# Designing a minibinder against isochorismatase

The target is an isochorismatase, or possibly one domain of it, and the binder is a 64-residue miniprotein.

Target sequence: MRKALLLIDIQKTFRDGSWGGRNNDAAENNASRLLASFREHGDLVIHVQHKSQNPNSRFYVKNEGVGFQDSVLPLDGEQLISKSVNSAFIGTHLQDYLEENGVSTLVIAGLTTPHYVSTTTRMASNLGYKTYLVEDATASFALQNHQGKTFSPQDVQEISLATLHDEFAVIVSTDDVIKHYHQLN

Starting binder: MKLHVDSPEAAVELRRLLRETKAEWERYKNTNEAAAVLNRLYVEARKAGYTGSLRQLAELVDAA

Computed backbone of the complex, before any changes:
Amino acid sequence: MRKALLLIDIQKTFRDGSWGGRNNDAAENNASRLLASFREHGDLVIHVQHKSQNPNSRFYVKNEGVGFQDSVLPLDGEQLISKSVNSAFIGTHLQDYLEENGVSTLVIAGLTTPHYVSTTTRMASNLGYKTYLVEDATASFALQNHQGKTFSPQDVQEISLATLHDEFAVIVSTDDVIKHYHQLN
Amino acid sequence: MKLHVDSPEAAVELRRLLRETKAEWERYKNTNEAAAVLNRLYVEARKAGYTGSLRQLAELVDAA
Repeated sequence: MRKALLLIDIQKTFRDGSWGGRNNDAAENNASRLLASFREHGDLVIHVQHKSQNPNSRFYVKNEGVGFQDSVLPLDGEQLISKSVNSAFIGTHLQDYLEENGVSTLVIAGLTTPHYVSTTTRMASNLGYKTYLVEDATASFALQNHQGKTFSPQDVQEISLATLHDEFAVIVSTDDVIKHYHQLN
Repeated sequence: MKLHVDSPEAAVELRRLLRETKAEWERYKNTNEAAAVLNRLYVEARKAGYTGSLRQLAELVDAA
């Protein structure tokens, strides 16, 4: 049974200062550590890129911010999935690619925990994949609710992980993945 | 030490990449940022014709 690393939306706009404060400043370095581990073991790596046709979006296709951060740049032969909604499975061939390669286990990292990562994680679980979410290779920004109350990045991260734990994913650290690499199937 | 390249031209380019990366590698190689340095080098090395593994590349830059 094969496993794949799914790197969600680790794009330059998330470091351009426009998103405000966040938790887990090391999230991209940890994603890079996961990437190096999967490359060394010869397991599959999938790079998900969010793209928008809306010129006002921070993910607008003509903006430099849509590009991948340098620490996680794709190699030739690694799968690139472009999406325009929260789930990496919607409007893409991600599920077909996973099935064609006999993937049964997903290790998920990326940005941001409450939105793109959560949506893709929940869908992966519903589609029957054994799903690990790497908590310290994800990150959240502050959010304001519909009444104007602001929730800190750490609070957003913690509750987002709580909603995924034991229902949709096994929550792990980067060190857990690296140390127990062969046991993740 | 073998360079693991597909042409003499790739060897020249790989040696250049290793030299250009050496200072950054020395600064970060014992930190959590080491993987980011190697991943970036690996992308450029593969474009230049490097055929080896990531671990072999780390050995090459360390020896550079």

The target's site combines a helical surface (N29, S32, R33, L35, A36, R39 and E40) with a neighboring loop (D70, S71, L73, P74 and L75). The binder meets it mainly through helices 2 and 3. Every structure and binding effect described here is a computational prediction rather than a measurement.

## The middle of the interface

Problem: Binder Y42, in helix 2, rests against target R39 and L75. Is the Y42R candidate predicted to retain less affinity than the starting design?

Solution: Yes, far less, and it has no reliable bound structure. Arginine probably fits badly because it removes a ring from L75 and brings positive charge close to target R39.

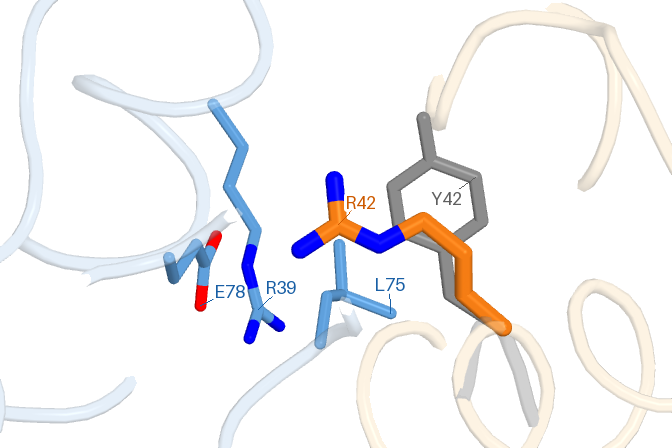
Y42R is overlaid on the earlier design's pose, with the old side chain gray, the new one orange and target R39, L75 and E78 blue. Each close-up shows one of several predicted models, with close polar atoms joined by dashes; the discussion ignores those that don't recur across predictions.

Problem: Binder N39 hydrogen-bonds to target S32 and R39 and touches L35, while binder L54, in helix 3, leans on target A36. Claim: N39F/L54F and the starting design are predicted to bind about equally. True or false?

Solution: False; predicted binding is far worse, with no dependable placement on the target. Phenylalanine cannot make asparagine's side-chain hydrogen bonds, a plausible cause, although either replacement could be responsible.

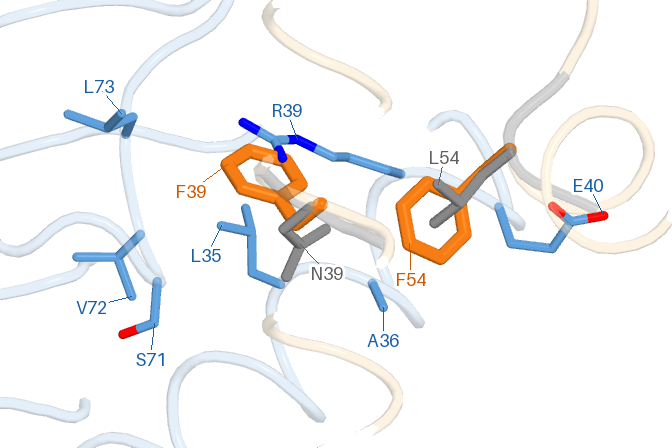
N39F/L54F is overlaid on the earlier pose near target L35, A36, R39 and E40.

Problem: Binder A36 sits against target S71, and its backbone hydrogen-bonds to target S32. Weaker or stronger in prediction: the binder with A36K?

Solution: Much weaker, and no convincing complex emerges. Lysine is probably too long for a spot where helix 2 approaches the target so closely. The starting design stays.

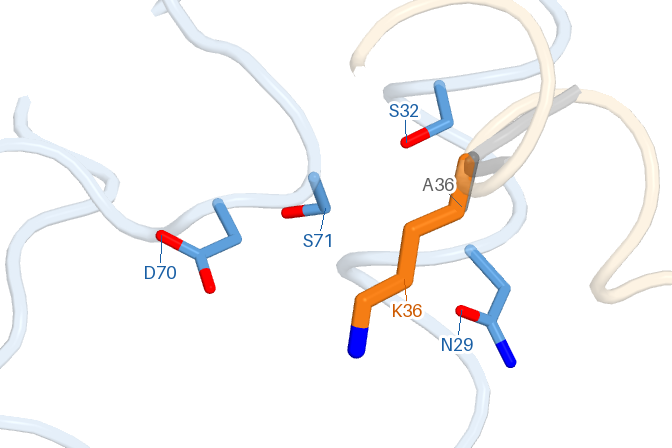
Binder replacement A36K appears with target N29, S32, D70 and S71.

## Helices 2 and 3 against the target's helical surface

Problem: Binder E33 touches and hydrogen-bonds to target N29, and binder Y42 lies on target R39 and L75. Does E33G/Y42F retain less predicted affinity than the starting design?

Solution: No, it holds more and becomes the best design so far. Binder G33 only grazes target N29, F42 keeps tyrosine's partners, and binder A36 and N39 each lose a hydrogen bond to target S32. These contacts do not explain the gain. A ring without a hydroxyl may suit nonpolar L75, but neither replacement is tested alone.

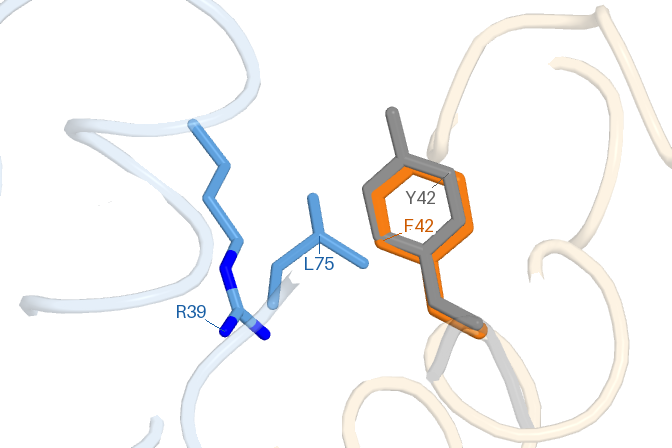
Y42F is shown beside target R39 and L75.

Problem: Binder L54 contacts target A36. Claim: the L54I candidate and the best design so far have about equal computed affinity. True or false?

Solution: False; the candidate is predicted to bind better, and L54I is kept. I54 reaches target R39 and E40 as well as A36, while binder N39 and the backbones of binder A35 and A36 gain hydrogen bonds to target S32. Isoleucine branches nearer the backbone than leucine, which may seat both helices more snugly.

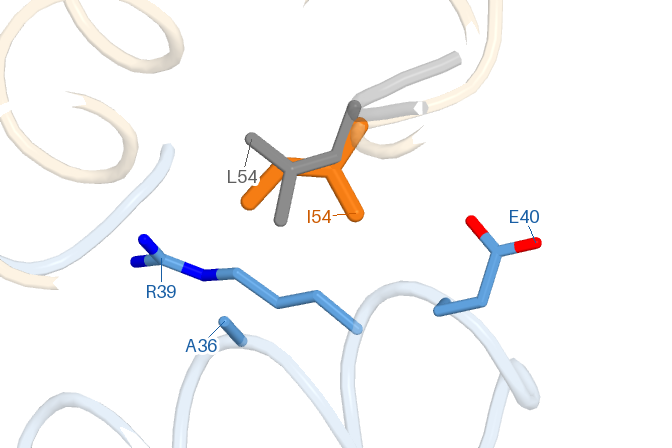
L54I is shown with target A36, R39 and E40.

Problem: Binder A35 nestles against target S32 and R33, with a backbone hydrogen bond to S32. Is the binder with A35Y expected to be weaker or stronger?

Solution: Far weaker, so alanine stays. Y35 touches target S32, R33 and A36. Binder N39 gains a hydrogen bond to the backbone of target S71, but loses one to S32 along with its packing against target L35 and A36. The bulky ring seems to shift helix 2 out of its seat.

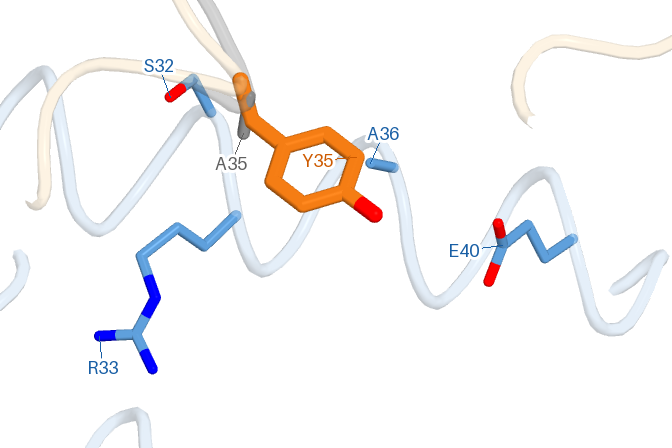
A35Y appears among target S32, R33, A36 and E40.

## Along the target's loop

Problem: Binder R40 now only brushes target D70. Is the R40Y candidate predicted to retain less affinity than the best design so far?

Solution: No, it holds more, and R40Y is carried forward. Y40 lies against both target D70 and L73. Arginine makes no salt bridge here despite the nearby acid, so a broad ring that covers the leucine probably makes better use of the position.

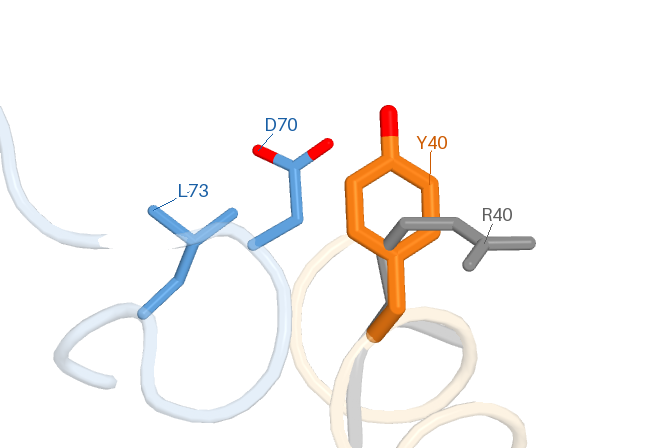
R40Y is shown next to target D70 and L73.

Problem: Binder V43 meets target L73 and L75. Claim: V43I leaves predicted binding about the same. True or false?

Solution: False; it is far worse, and valine stays. I43 touches the same leucines, but binder Y40 loses contact with target D70 and binder A35 loses its backbone hydrogen bond to target S32. Even one extra carbon may be enough to nudge the helix away.

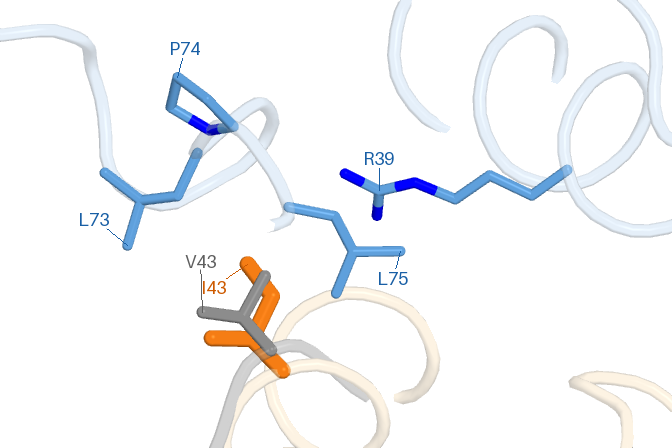
V43I appears with target R39, L73, P74 and L75.

## Helix 2 and the loop leading into it

Problem: Binder N32, in a loop, skims target N29 and R33. Binder N39 hydrogen-bonds to target S32 and R39 and rests on target L35 and A36. Weaker or stronger in prediction: the binder with N32L/N39F?

Solution: Much weaker, with no trustworthy bound arrangement, so it is dropped. Both candidates containing N39F fare badly, suggesting a need for asparagine's compact polar side chain, though each also carries another replacement.

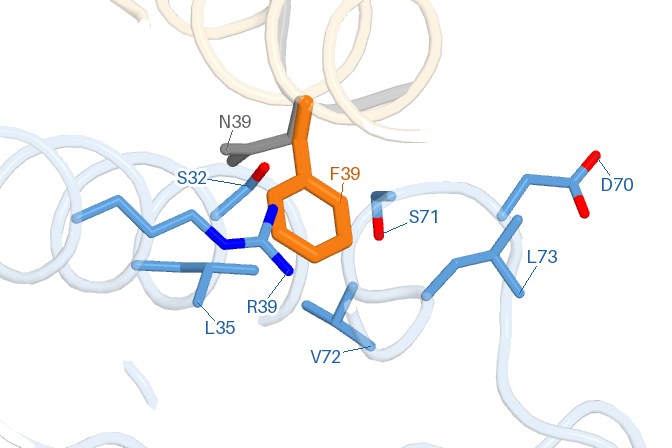
N39F is overlaid on the earlier pose among target S32, L35, R39 and S71.

Problem: Binder A35 lies close against target S32 and R33, and binder F42 covers target R39 and L75. Does A35K/F42W retain less computed affinity than the best design so far?

Solution: Yes, far less; its placement is uncertain, and neither replacement is kept. Lysine could crowd or repel target R33, and tryptophan could overfill phenylalanine's space, but their effects cannot be separated.

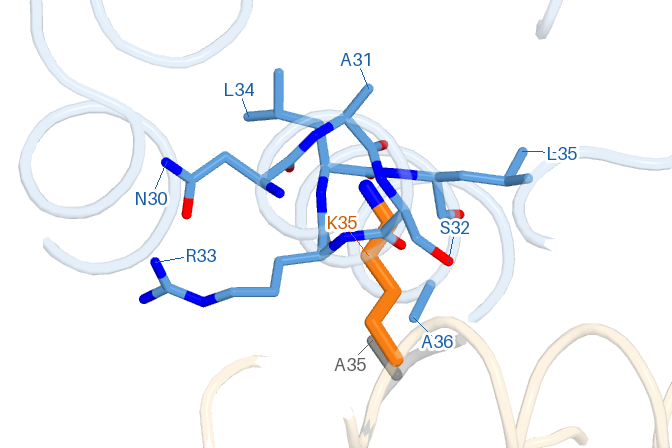
A35K is overlaid on the earlier pose beside target S32, R33 and A36.

Problem: Binder G33 hardly reaches target N29, while binder F42 sits on target R39 and L75. Claim: G33E/F42Y, which restores the starting residues, matches the best design so far in predicted binding. True or false?

Solution: False; it is predicted to bind worse and is set aside. E33 contacts target N29 and Y42 keeps the ring's partners, but binder V43 loses touch with target L75. This again favors glycine and phenylalanine as a pair, without showing which matters more.

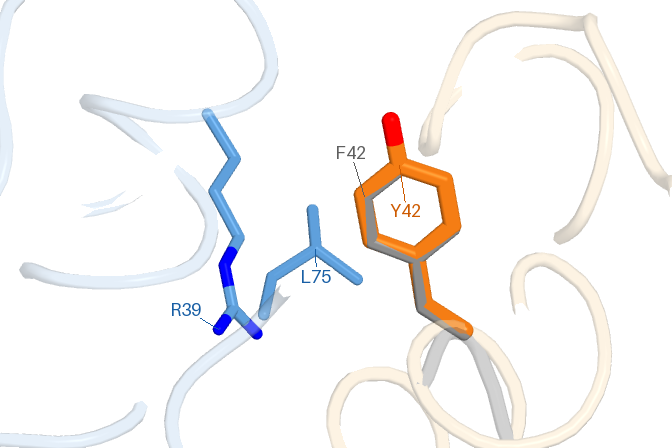
F42Y is shown against target R39 and L75.

Problem: Binder N32 makes only glancing contact with target N29 and R33, and binder V43 presses on target L73 and L75. Is modelled binding weaker or stronger with N32H/V43F?

Solution: Far weaker, so the pair is discarded. Binder H32 settles against target R33 and F43 adds target P74 to the leucines, but packing is lost between binder N39 and target A36, and between binder R55 and target E40. Excess bulk at position 43 would agree with V43I, although histidine may contribute.

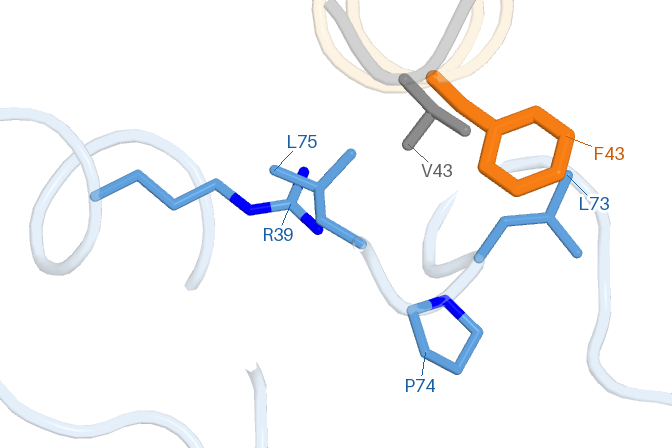
V43F appears beside target R39, L73, P74 and L75.

Problem: The ring of binder F42 spans target R39 and L75. Is the F42E candidate expected to retain less affinity than the best design so far?

Solution: Yes, far less, with no reliable complex, so phenylalanine stays. Glutamate could in principle pair with target R39, yet both charges have now fared badly here. The position probably needs a nonpolar surface against leucine and the hydrocarbon stem of arginine.

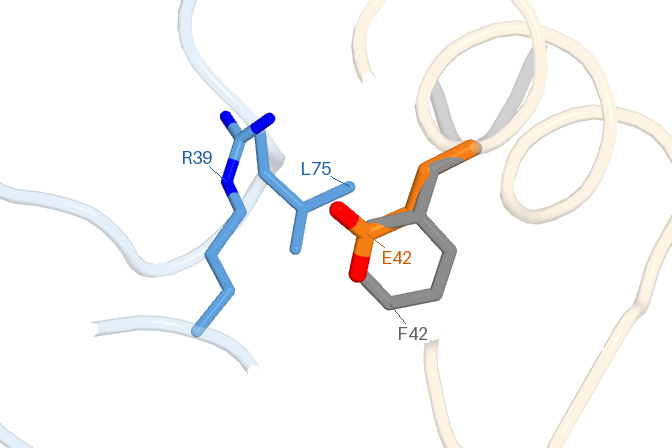
F42E is overlaid on the earlier pose with target R39 and L75.

Problem: Binder V43 contacts target L73 and L75, and binder I54 contacts target A36, R39 and E40. Claim: V43E/I54L and the best design so far are predicted to bind about equally. True or false?

Solution: False; the prediction is far worse and gives no clear binding mode, so neither replacement stays. Burying a charge against leucines is likely costly, and I54L undoes an earlier gain. Their shares of the loss are unknown.

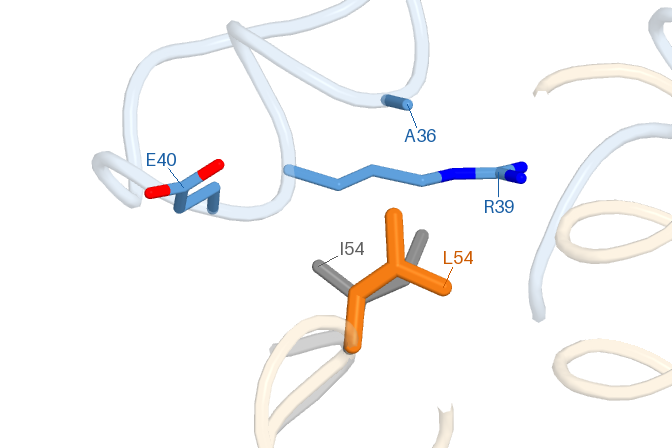
I54L is overlaid on the earlier pose near target A36, R39 and E40.

Problem: Binder A35 touches target S32 and R33 and hydrogen-bonds to S32 through its backbone. Weaker or stronger in prediction: the binder with A35P?

Solution: Much weaker, without a credible bound structure, so alanine remains. Proline's rigid ring and missing amide hydrogen may disturb the backbone just where it meets the target.

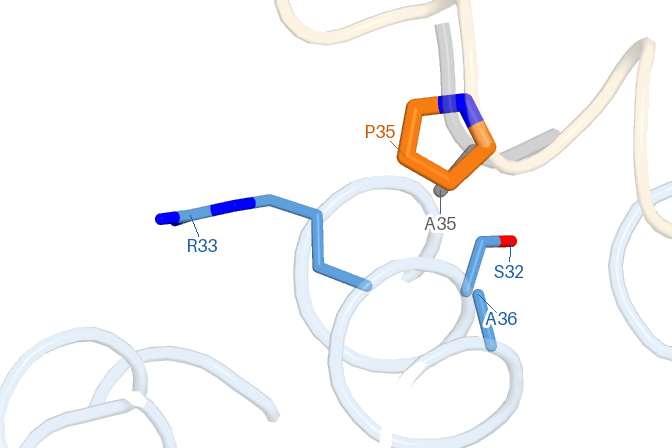
A35P is shown with target S32, R33 and A36.

## The whole interface

The best design overall carries E33G/R40Y/Y42F/L54I. It is predicted to bind far better than the starting design, and its interface is modelled with confidence.

Final binder: MKLHVDSPEAAVELRRLLRETKAEWERYKNTNGAAAVLNYLFVEARKAGYTGSIRQLAELVDAA

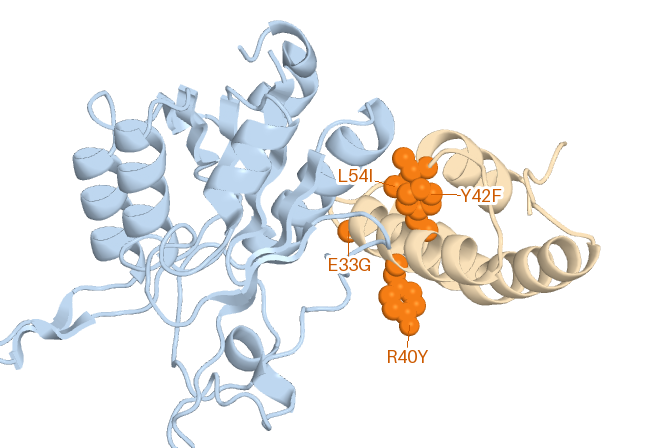
The final complex shows the target in pale blue and the binder in pale orange, with side chains that differ from the start as orange spheres.

The predictions favor a binder whose helix 2 lies close to target S32. That means small alanines at binder positions 35 and 36, whose backbones hydrogen-bond to the serine, and probably asparagine at 39, linking target S32 and R39.

Around target L73 and L75, they favor closely fitted packing from the binder: tyrosine at 40, valine at 43 and phenylalanine at 42, the last supported together with glycine at 33. On helix 3, isoleucine is preferred to leucine at 54. Binder R46 rests on target L75 and binder R55 forms a salt bridge with target E40, though neither is tested by replacement.

The predictions argue against bulk or proline at binder position 35, lysine at 36, either charge at 42 and side chains larger than valine at 43. Extra contact at one position appears to help only when the rest of the interface stays seated.